Working through a minibinder interface on a bacterial transglutaminase-like protein

The starting design is a helical minibinder of 92 residues that rests its first, second and fifth helices against a bacterial transglutaminase-like domain-containing protein. All structures and binding effects here come from a computer model's assessment of the interface, and none is measured.

Target sequence: MKTYLEYAETLKTEGSDVIEIAKKIQAYINKNLVSEVYHPCSILESRFTPGEIAFALKMRSCGAVTNIASEMLRHIGYKVKKVHGTTPASPDHAWIKVEDSNKKWVSLDLSQEEMTDLKSHVEIADCAEWEEINDILLKTHLRFISESID

Starting binder: MTKKEAMIWMLTWVLKQMKDNRALVNFFVRHIDDPGVREIMKEVRDVVLEDADSPEGERRIKEGLSKLDEEQLLALIILGKAQIFAHRMMNQ

Modelled complex:
């Protein structure tokens, strides 16, 4: 069992409020992911850094945190969506939405040092809309091979 | 900031990553499927190659992108991000 999933299990028995659980996850991330502050995440970093790898490397990019937090919350029974969009500081950011006990989606950015509202975050796409990128990546590789010799 | 304005900002940022690679930005425009979108993006491409980093260049890019709807903008964002990633993988 991965260390961060074992910690997530302890949160399941301690509380039922997703906001309070998220605050504990945020504090855990701040303590254990202490690498250099990542500026706006790379275009594809969050899609290709599985949570286990990101945690082992102590990565604290928005994509890495999103993957780790999603795994932790899903492990203890929450429905989680990964989302992409903008913040005032970055044209390329990632965070999550989690379904609370009232079946309402709550937006959380656990890459920040403390829990804040996300009124200036603008959601552009969720995980389902990003699935198209995999097909386009393959098509683009084939086109590069066929066209790029010159 | 509205969703469309955020999409325009994100796509502008994607395009600026191509500004020093004429072959890559031409490749991007060439593979836009919709002819109307492609014609708009030819004009945007020219600004990206000539003046991407100035306030006036950025204004002209955003002005061109504002002619597109959200579905068109999302398709271009996905295409551009996929092309930058594929180019990075093939060139290191």
């Amino acid at each position: 069992m991965k260390t961060y999933l074992e910690y997530a299990e302890t949160l399941k028995t301690e509380g039922s409020d997703v906001i309070e659980i998220a605050k504990k996850i945020q504090a855990y991330i701040n303590k254990n992911l202490v690498s250099e502050v990542y500026h706006p995440c790379s275009i594809l970093e969050s899609r290709f850094t599985p949570g286990e790898i990101a945690f082992a490397l102590k990565m604290r990019s928005c994509g890495a945190v999103t993957n780790i937090a999603s795994e932790m919350l899903r492990h203890i029974g929450y429905k989680v969506k990964k989302v992409h969009g903008t913040t005032p500081a970055s044209p390329d950011h990632a965070w999550i939405k989690v379904e609370d006990s009232n079946k309402k989606w709550v937006s959380l950015d656990l890459s920040q040092e403390e829990m804040t509202d996300l009124k200036s975050h603008v959601e552009i796409a969720d995980c389902a809309e990003w699935e198209e990128i995999n097909d386009i990546l393959l098509k683009t590789h084939l086109r590069f091979i066929s066209e790029s010799i010159d | 900031m509205t969703k469309k304005e955020a999409m325009i900002w994100m796509l502008t940022w994607v395009l600026k990553q191509m500004k020093d690679n004429r072959a890559l930005v031409n490749f991007f425009v060439r593979h836009i499927d919709d002819p109307g979108v492609r014609e708009i993006m030819k004009e945007v491409r020219d600004v990206v190659l000539e003046d991407a980093d100035s306030p006036e260049g950025e204004r002209r890019i955003k002005e061109g992108l504002s002619k597109l709807d959200e579905e068109q903008l999302l398709a271009l964002i996905i295409l551009g991000k996929a092309q930058i990633f594929a180019h990075r993988m093939m060139n290191q």

Binder helix 1 lies over the target's strands near Thr86 and Ile124 and the loop carrying Pro91 and Asp92. Helix 2 meets the target helix bearing Arg143, Phe144 and Glu147. Helix 5 follows the target from Trp130 to Phe144 and also reaches Leu44 and Phe48. Each candidate is built on the best design so far, which I call the template.

The first candidate is F27N, in helix 2, where the binder's Phe27 lies against target Arg143, Phe144 and Glu147. Computed binding goes down, so the starting design remains the template. Asn27 only grazes Phe144 and Glu147, the binder shifts, and helix 5 loses contacts too. A small polar amide probably cannot stand in for the broad face of the ring.

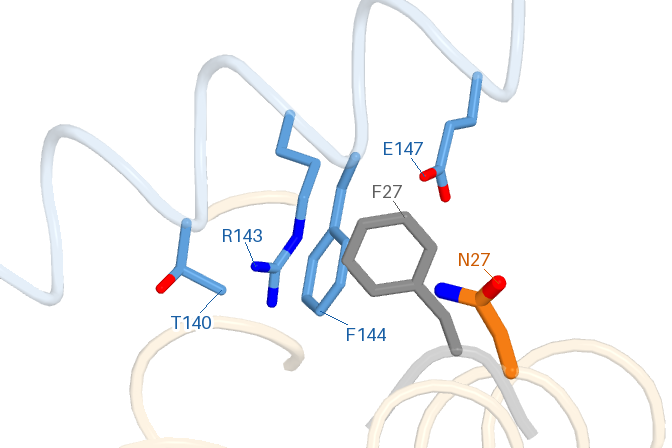
F27N, with the old side chain in gray, the new one in orange, and target Thr140, Arg143, Phe144 and Glu147 in blue. Here and below, any dashes link polar atoms that lie close in one sampled model; some don't hold up in repeat predictions, and the text doesn't count them.

I78K changes a helix 5 isoleucine that touches target Ile133. This is a far better predicted binder, and it becomes the template. Lys78 forms a salt bridge with target Glu132, hydrogen bonds to the backbone of Glu129 and leans on Trp130. Lysine plausibly suits this acidic patch because its hydrocarbon stem can lie along a ring while its charged tip reaches polar partners. Binder His87 also picks up target Asp150, which may contribute.

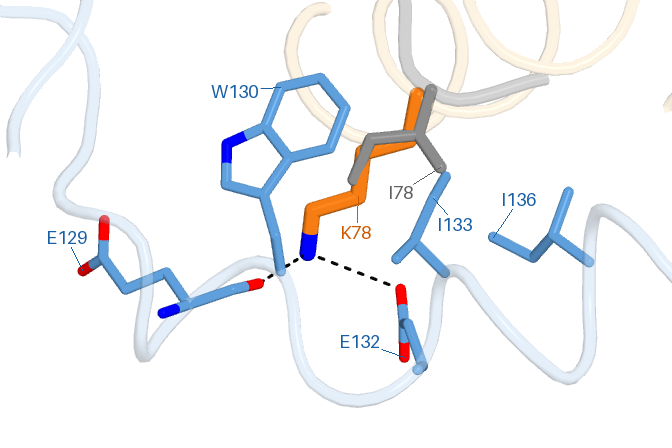
I78K beside target Glu129, Trp130, Glu132 and Ile133.

K81L, one turn along helix 5, replaces a lysine that touches target Cys41 and makes a salt bridge with Asp92. By the model, the candidate is less likely to bind, and Lys81 stays. Leucine finds a nonpolar contact with target Leu44, which apparently does not repay the loss of the charge pair.

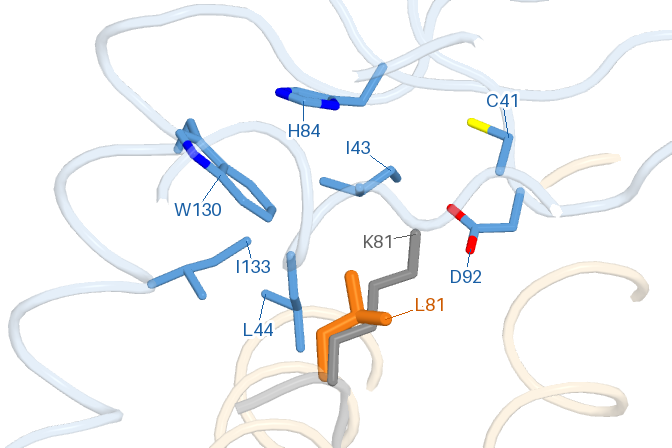
K81L among target Cys41, Leu44, His84 and Asp92.

Next door, A82I replaces a binder alanine that sits against target Leu137. The result is a poorer predicted binder than the template. Ile82 touches target Ile136 and Thr140 in place of Leu137. The neighbors suit a nonpolar residue, so the likely trouble is bulk where the helices come close together.

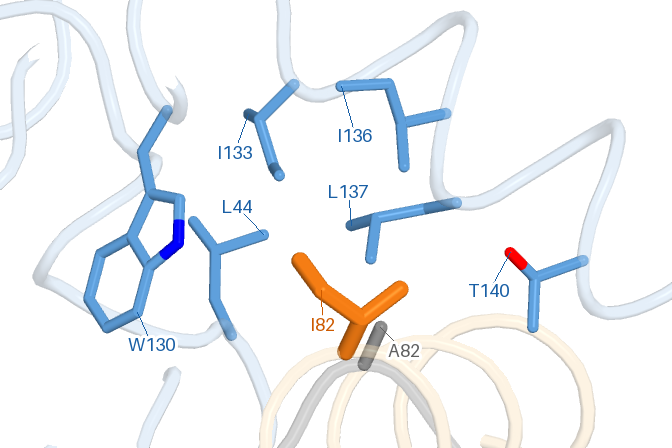
A82I with target Ile136, Leu137 and Thr140.

H87W alters a helix 5 histidine that contacts target Phe144 and Asp150 and hydrogen bonds to the Asp150 backbone. Computed binding drops. Trp87 keeps Phe144 and reaches Ile149, and binder Ala23 and Met90 gain contacts, but the link from this position to Asp150 is gone. That polar link may be worth more than the added nonpolar surface.

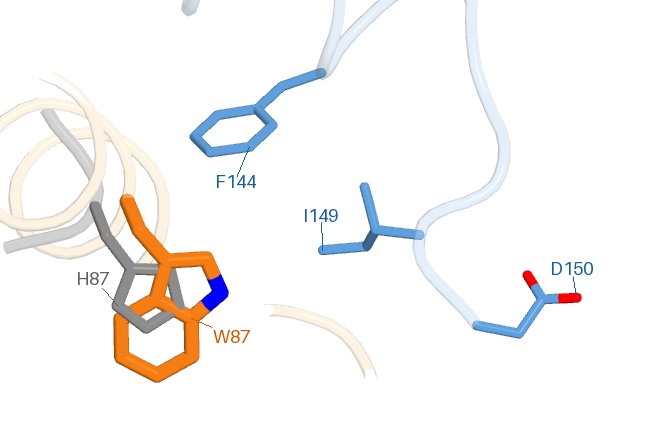
H87W near target Phe144, Ile149 and Asp150.

In helix 2, L24Y swaps out a leucine that also rests on target Phe144. The model makes this candidate less likely to bind. Tyr24 still touches Phe144, but binder His87 lets go of target Asp150. My reading is that the larger ring disturbs its surroundings without finding a new partner.

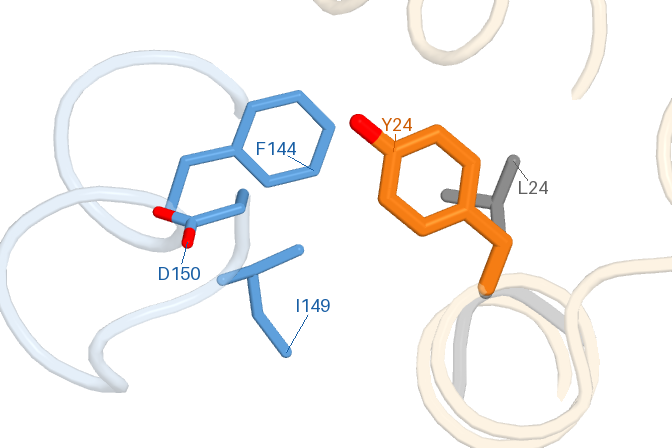
L24Y shown with target Phe144, Ile149 and Asp150.

A6L is in helix 1, where the binder's Ala6 faces the target strand residues Thr86 and Val122. Computed binding falls sharply. Leu6 touches the same residues, and binder Met10 gains a contact with Thr86, so the contacts alone do not explain the fall. Possibly the helix needs a very small side chain here to lie close to the strands.

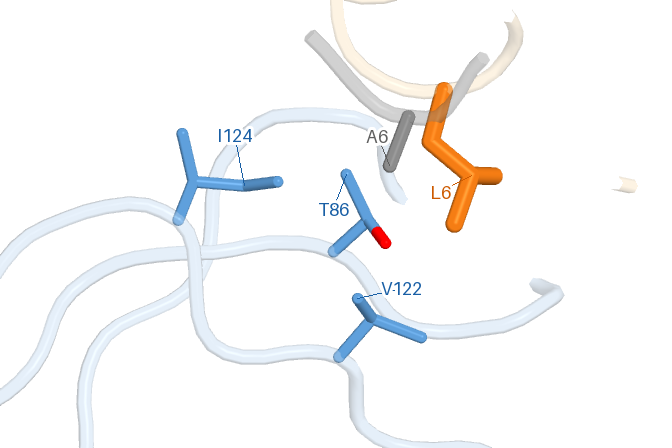
A6L facing target Thr86, Val122 and Ile124.

F27H returns to the helix 2 phenylalanine, which in the current template touches target Ile149 as well as Arg143, Phe144 and Glu147. It gives a much poorer predicted binder. His27 keeps all those neighbors and even hydrogen bonds to Glu147, while binder His87 loses target Asp150. A ring alone seems insufficient, and the site may prefer the size and nonpolar face of phenylalanine.

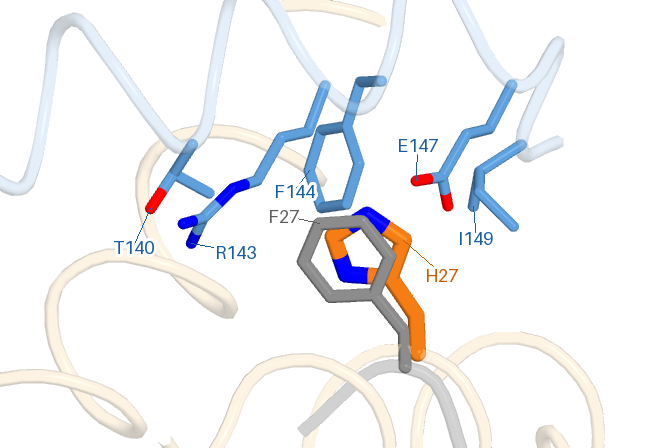
F27H amid target Arg143, Phe144, Glu147 and Ile149.

K3Q replaces a lysine near the start of helix 1 that lies along target Ile124 and hydrogen bonds to its backbone. This candidate is far less likely to bind, by the model. The binder adopts a different placement, with Gln3 just brushing target Ala56 and Leu57. That suggests Lys3 helps hold helix 1 in register on the strand.

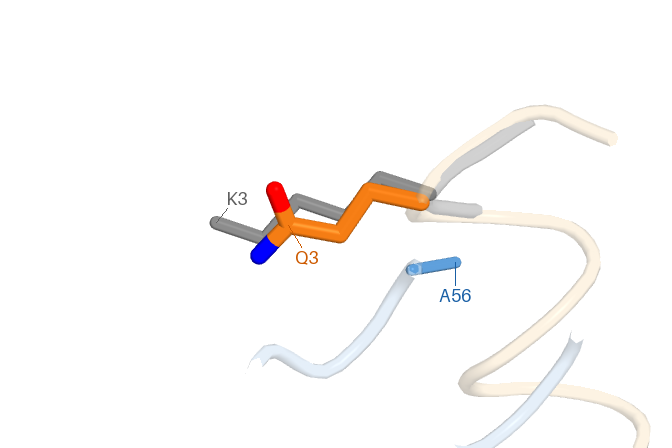
K3Q near target Ala56, with the old binder laid onto the new pose.

With F27V, valine takes the place of the binder ring that covers target Arg143, Phe144, Glu147 and Ile149. Computed binding goes down. Val27 finds no consistent partner, and binder Leu24 and His87 both come away from target Phe144. A new salt bridge from binder Asp33 to target Arg143 does not rescue the design. Valine is probably too short to fill the ring's place.

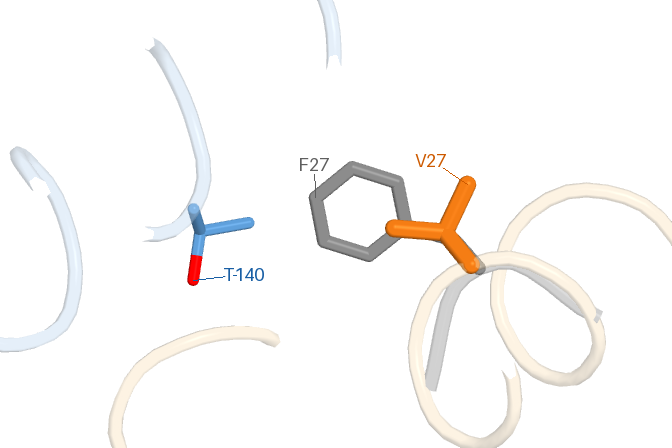
F27V and target Thr140, with the old binder superimposed on the new pose.

A82M puts methionine at the helix 5 alanine that touches target Leu137. The candidate is a far poorer predicted binder. Met82 reaches target Ile133, Ile136 and Leu137, but binder Phe27 loses target Ile149 and binder His87 loses target Asp150. Taken with A82I, this suggests that extra bulk here changes how the helix seats, even when the new side chain finds more to touch.

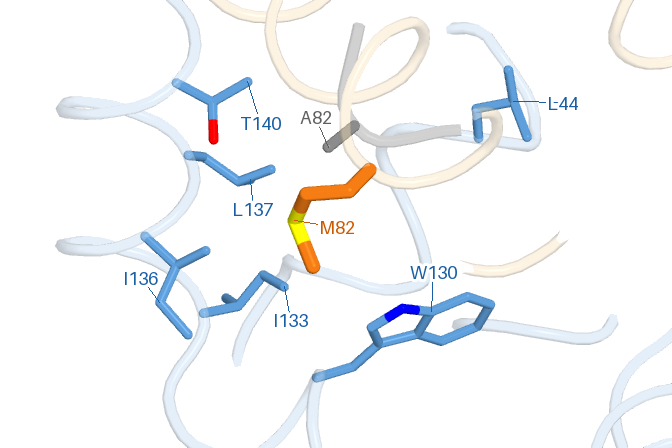
A82M against target Ile133, Ile136 and Leu137.

W9S changes the helix 1 tryptophan that spreads across target Thr86, Ser90 and Pro91. Computed binding drops steeply. The model cannot place this binder reliably, so there are no new contacts to interpret. Presumably the large indole is an anchor on this loop, and serine offers too little surface to replace it.

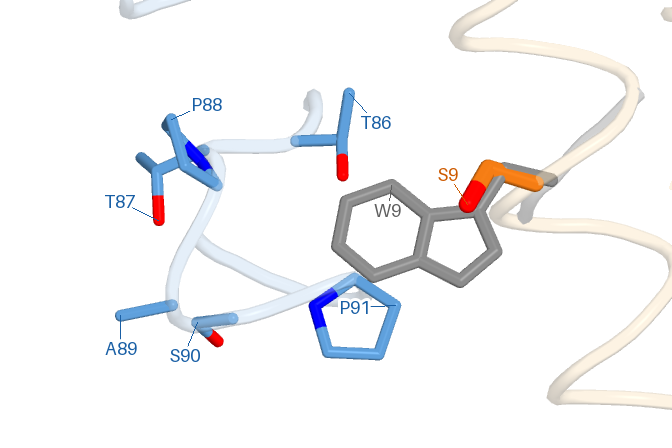
W9S with the target stretch from Thr86 to Pro91.

F27M sets a flexible nonpolar chain where binder Phe27 meets target Arg143, Phe144, Glu147 and Ile149. By the model, binding becomes much less likely. Met27 holds only Phe144 and Glu147, and binder His87 again parts from target Asp150. The variants together point to a need for both flat shape and nonpolar character, though the contacts do not explain why methionine and histidine cost more than valine.

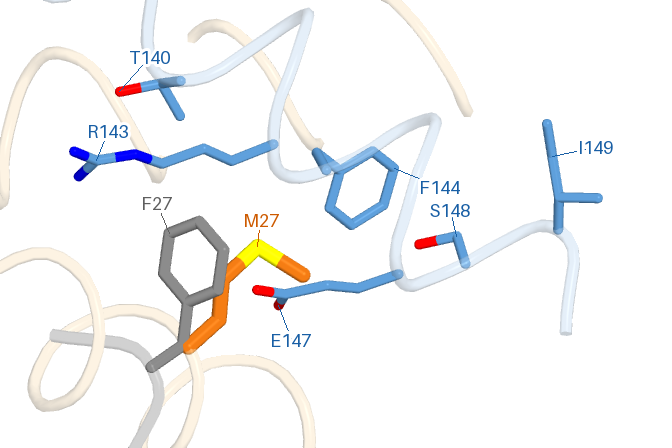
F27M alongside target Arg143, Phe144, Glu147 and Ile149.

M10Q replaces a helix 1 methionine in contact with target His84, Gly85 and Ile124. Computed binding goes up by a large margin, and the template now carries both I78K and M10Q. Gln10 hydrogen bonds to target His84 and Asp92 and to the backbones of Gly85 and Pro91, while still touching Ile124. Binder Arg88 also gains a hydrogen bond to target Ser42. Glutamine has roughly the reach of methionine, but its amide both donates and accepts hydrogen bonds, so it likely satisfies polar groups that methionine could only cover.

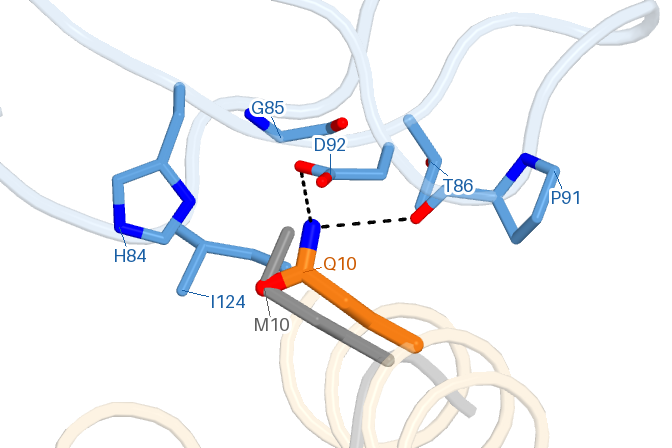
M10Q among target His84, Gly85, Pro91, Asp92 and Ile124.

K3H revisits the binder lysine that rests on target Ile124 and bonds to its backbone. It is a poorer predicted binder than the new template. His3 hydrogen bonds to the backbones of target Glu123 and Ile124 but no longer lies against Ile124. Since glutamine also fell short, the length or positive charge of lysine probably matters beyond hydrogen bonding.

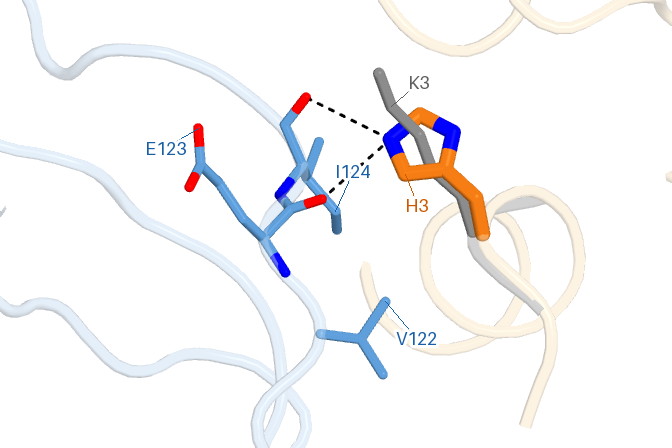
K3H beside target Val122, Glu123 and Ile124.

N91H sits at the end of helix 5, where the binder's Asn91 hydrogen bonds to the backbone of target Asp150. Computed binding is essentially unchanged, and the template keeps Asn91. His91 rests against Asp150 without the hydrogen bond, while binder His87 loses some of its contact with that residue. It looks like an even trade at the edge of the interface.

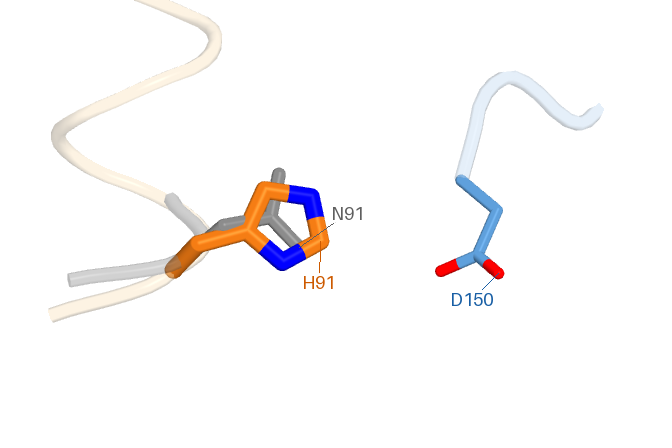
N91H next to target Asp150.

M7R changes a helix 1 methionine that leans on target Ile124. The model rates this candidate far less likely to bind. Arg7 keeps that contact, bonds to the Ile124 backbone and forms a salt bridge with target Glu129. Binder Lys78 also recovers links to target Glu129 and Glu132 that the current template lacks. However, binder Gln10 loses its hydrogen bond to target His84 and its close fit against Asp92, and binder Ala6 leaves Ile124. Unsettling helix 1 may outweigh the new charge pairs.

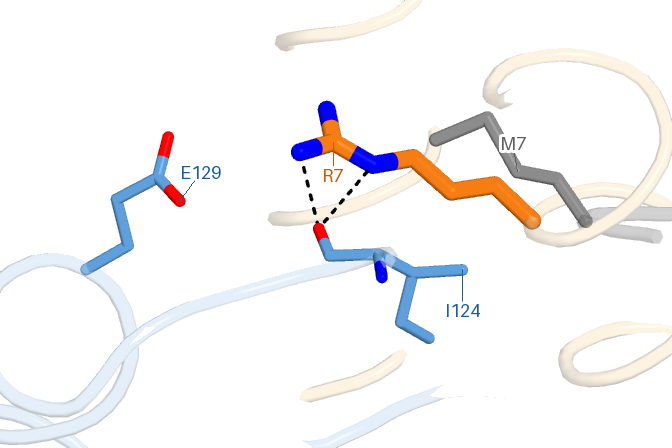
M7R with target Ile124 and Glu129.

R88W replaces the helix 5 arginine that hydrogen bonds to target Ser42. Computed binding declines. Trp88 lies against target His39 and Pro40 instead, and binder Ile77 and Lys78 gain contact with target Trp130, but binder Gln10 loses its hydrogen bonds to target His84 and Asp92. As with M7R, part of the cost may arise around Gln10, away from the change itself.

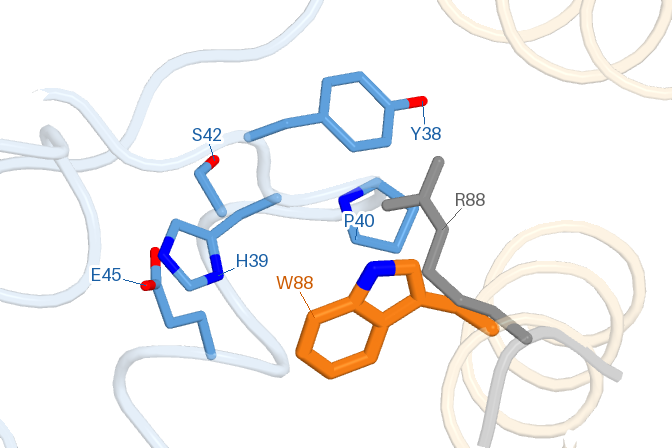
R88W near target His39, Pro40 and Ser42.

The best design overall is the starting sequence with I78K and M10Q. It is a far better predicted binder than the start, and the model is confident about its interface.

Final binder: MTKKEAMIWQLTWVLKQMKDNRALVNFFVRHIDDPGVREIMKEVRDVVLEDADSPEGERRIKEGLSKLDEEQLLALIKLGKAQIFAHRMMNQ

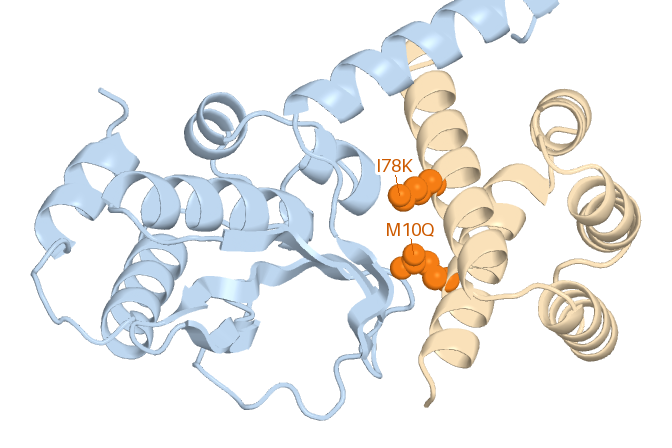
The whole final complex, with the target in pale blue, the binder in pale orange, and the changed side chains Gln10 and Lys78 as orange spheres.

On binder helix 1, the predictions favor glutamine at position 10 to hydrogen bond with the target's polar site around His84 and Asp92. Around it they favor a long lysine at 3, a small alanine at 6, methionine over arginine at 7, and a broad tryptophan at 9. On helix 2, phenylalanine at 27 outperforms every replacement tried against the target's Arg143, Phe144 and Glu147, and leucine is preferred to tyrosine at 24.

On helix 5, they favor Lys81 paired with target Asp92, a small Ala82, His87 reaching target Asp150, and Arg88 bonded to target Ser42, while position 91 accepts asparagine or histidine. Lysine is strongly preferred to isoleucine at 78, near the target's Glu129 and Glu132, although those contacts do not persist in the final model and so remain a tentative explanation. The changes to avoid, by these predictions, are enlarging the close-fitting alanines, giving up the aromatic anchors, trading polar partners for nonpolar bulk, and gaining a local contact at the expense of the hydrogen bonds made by binder Gln10 or His87.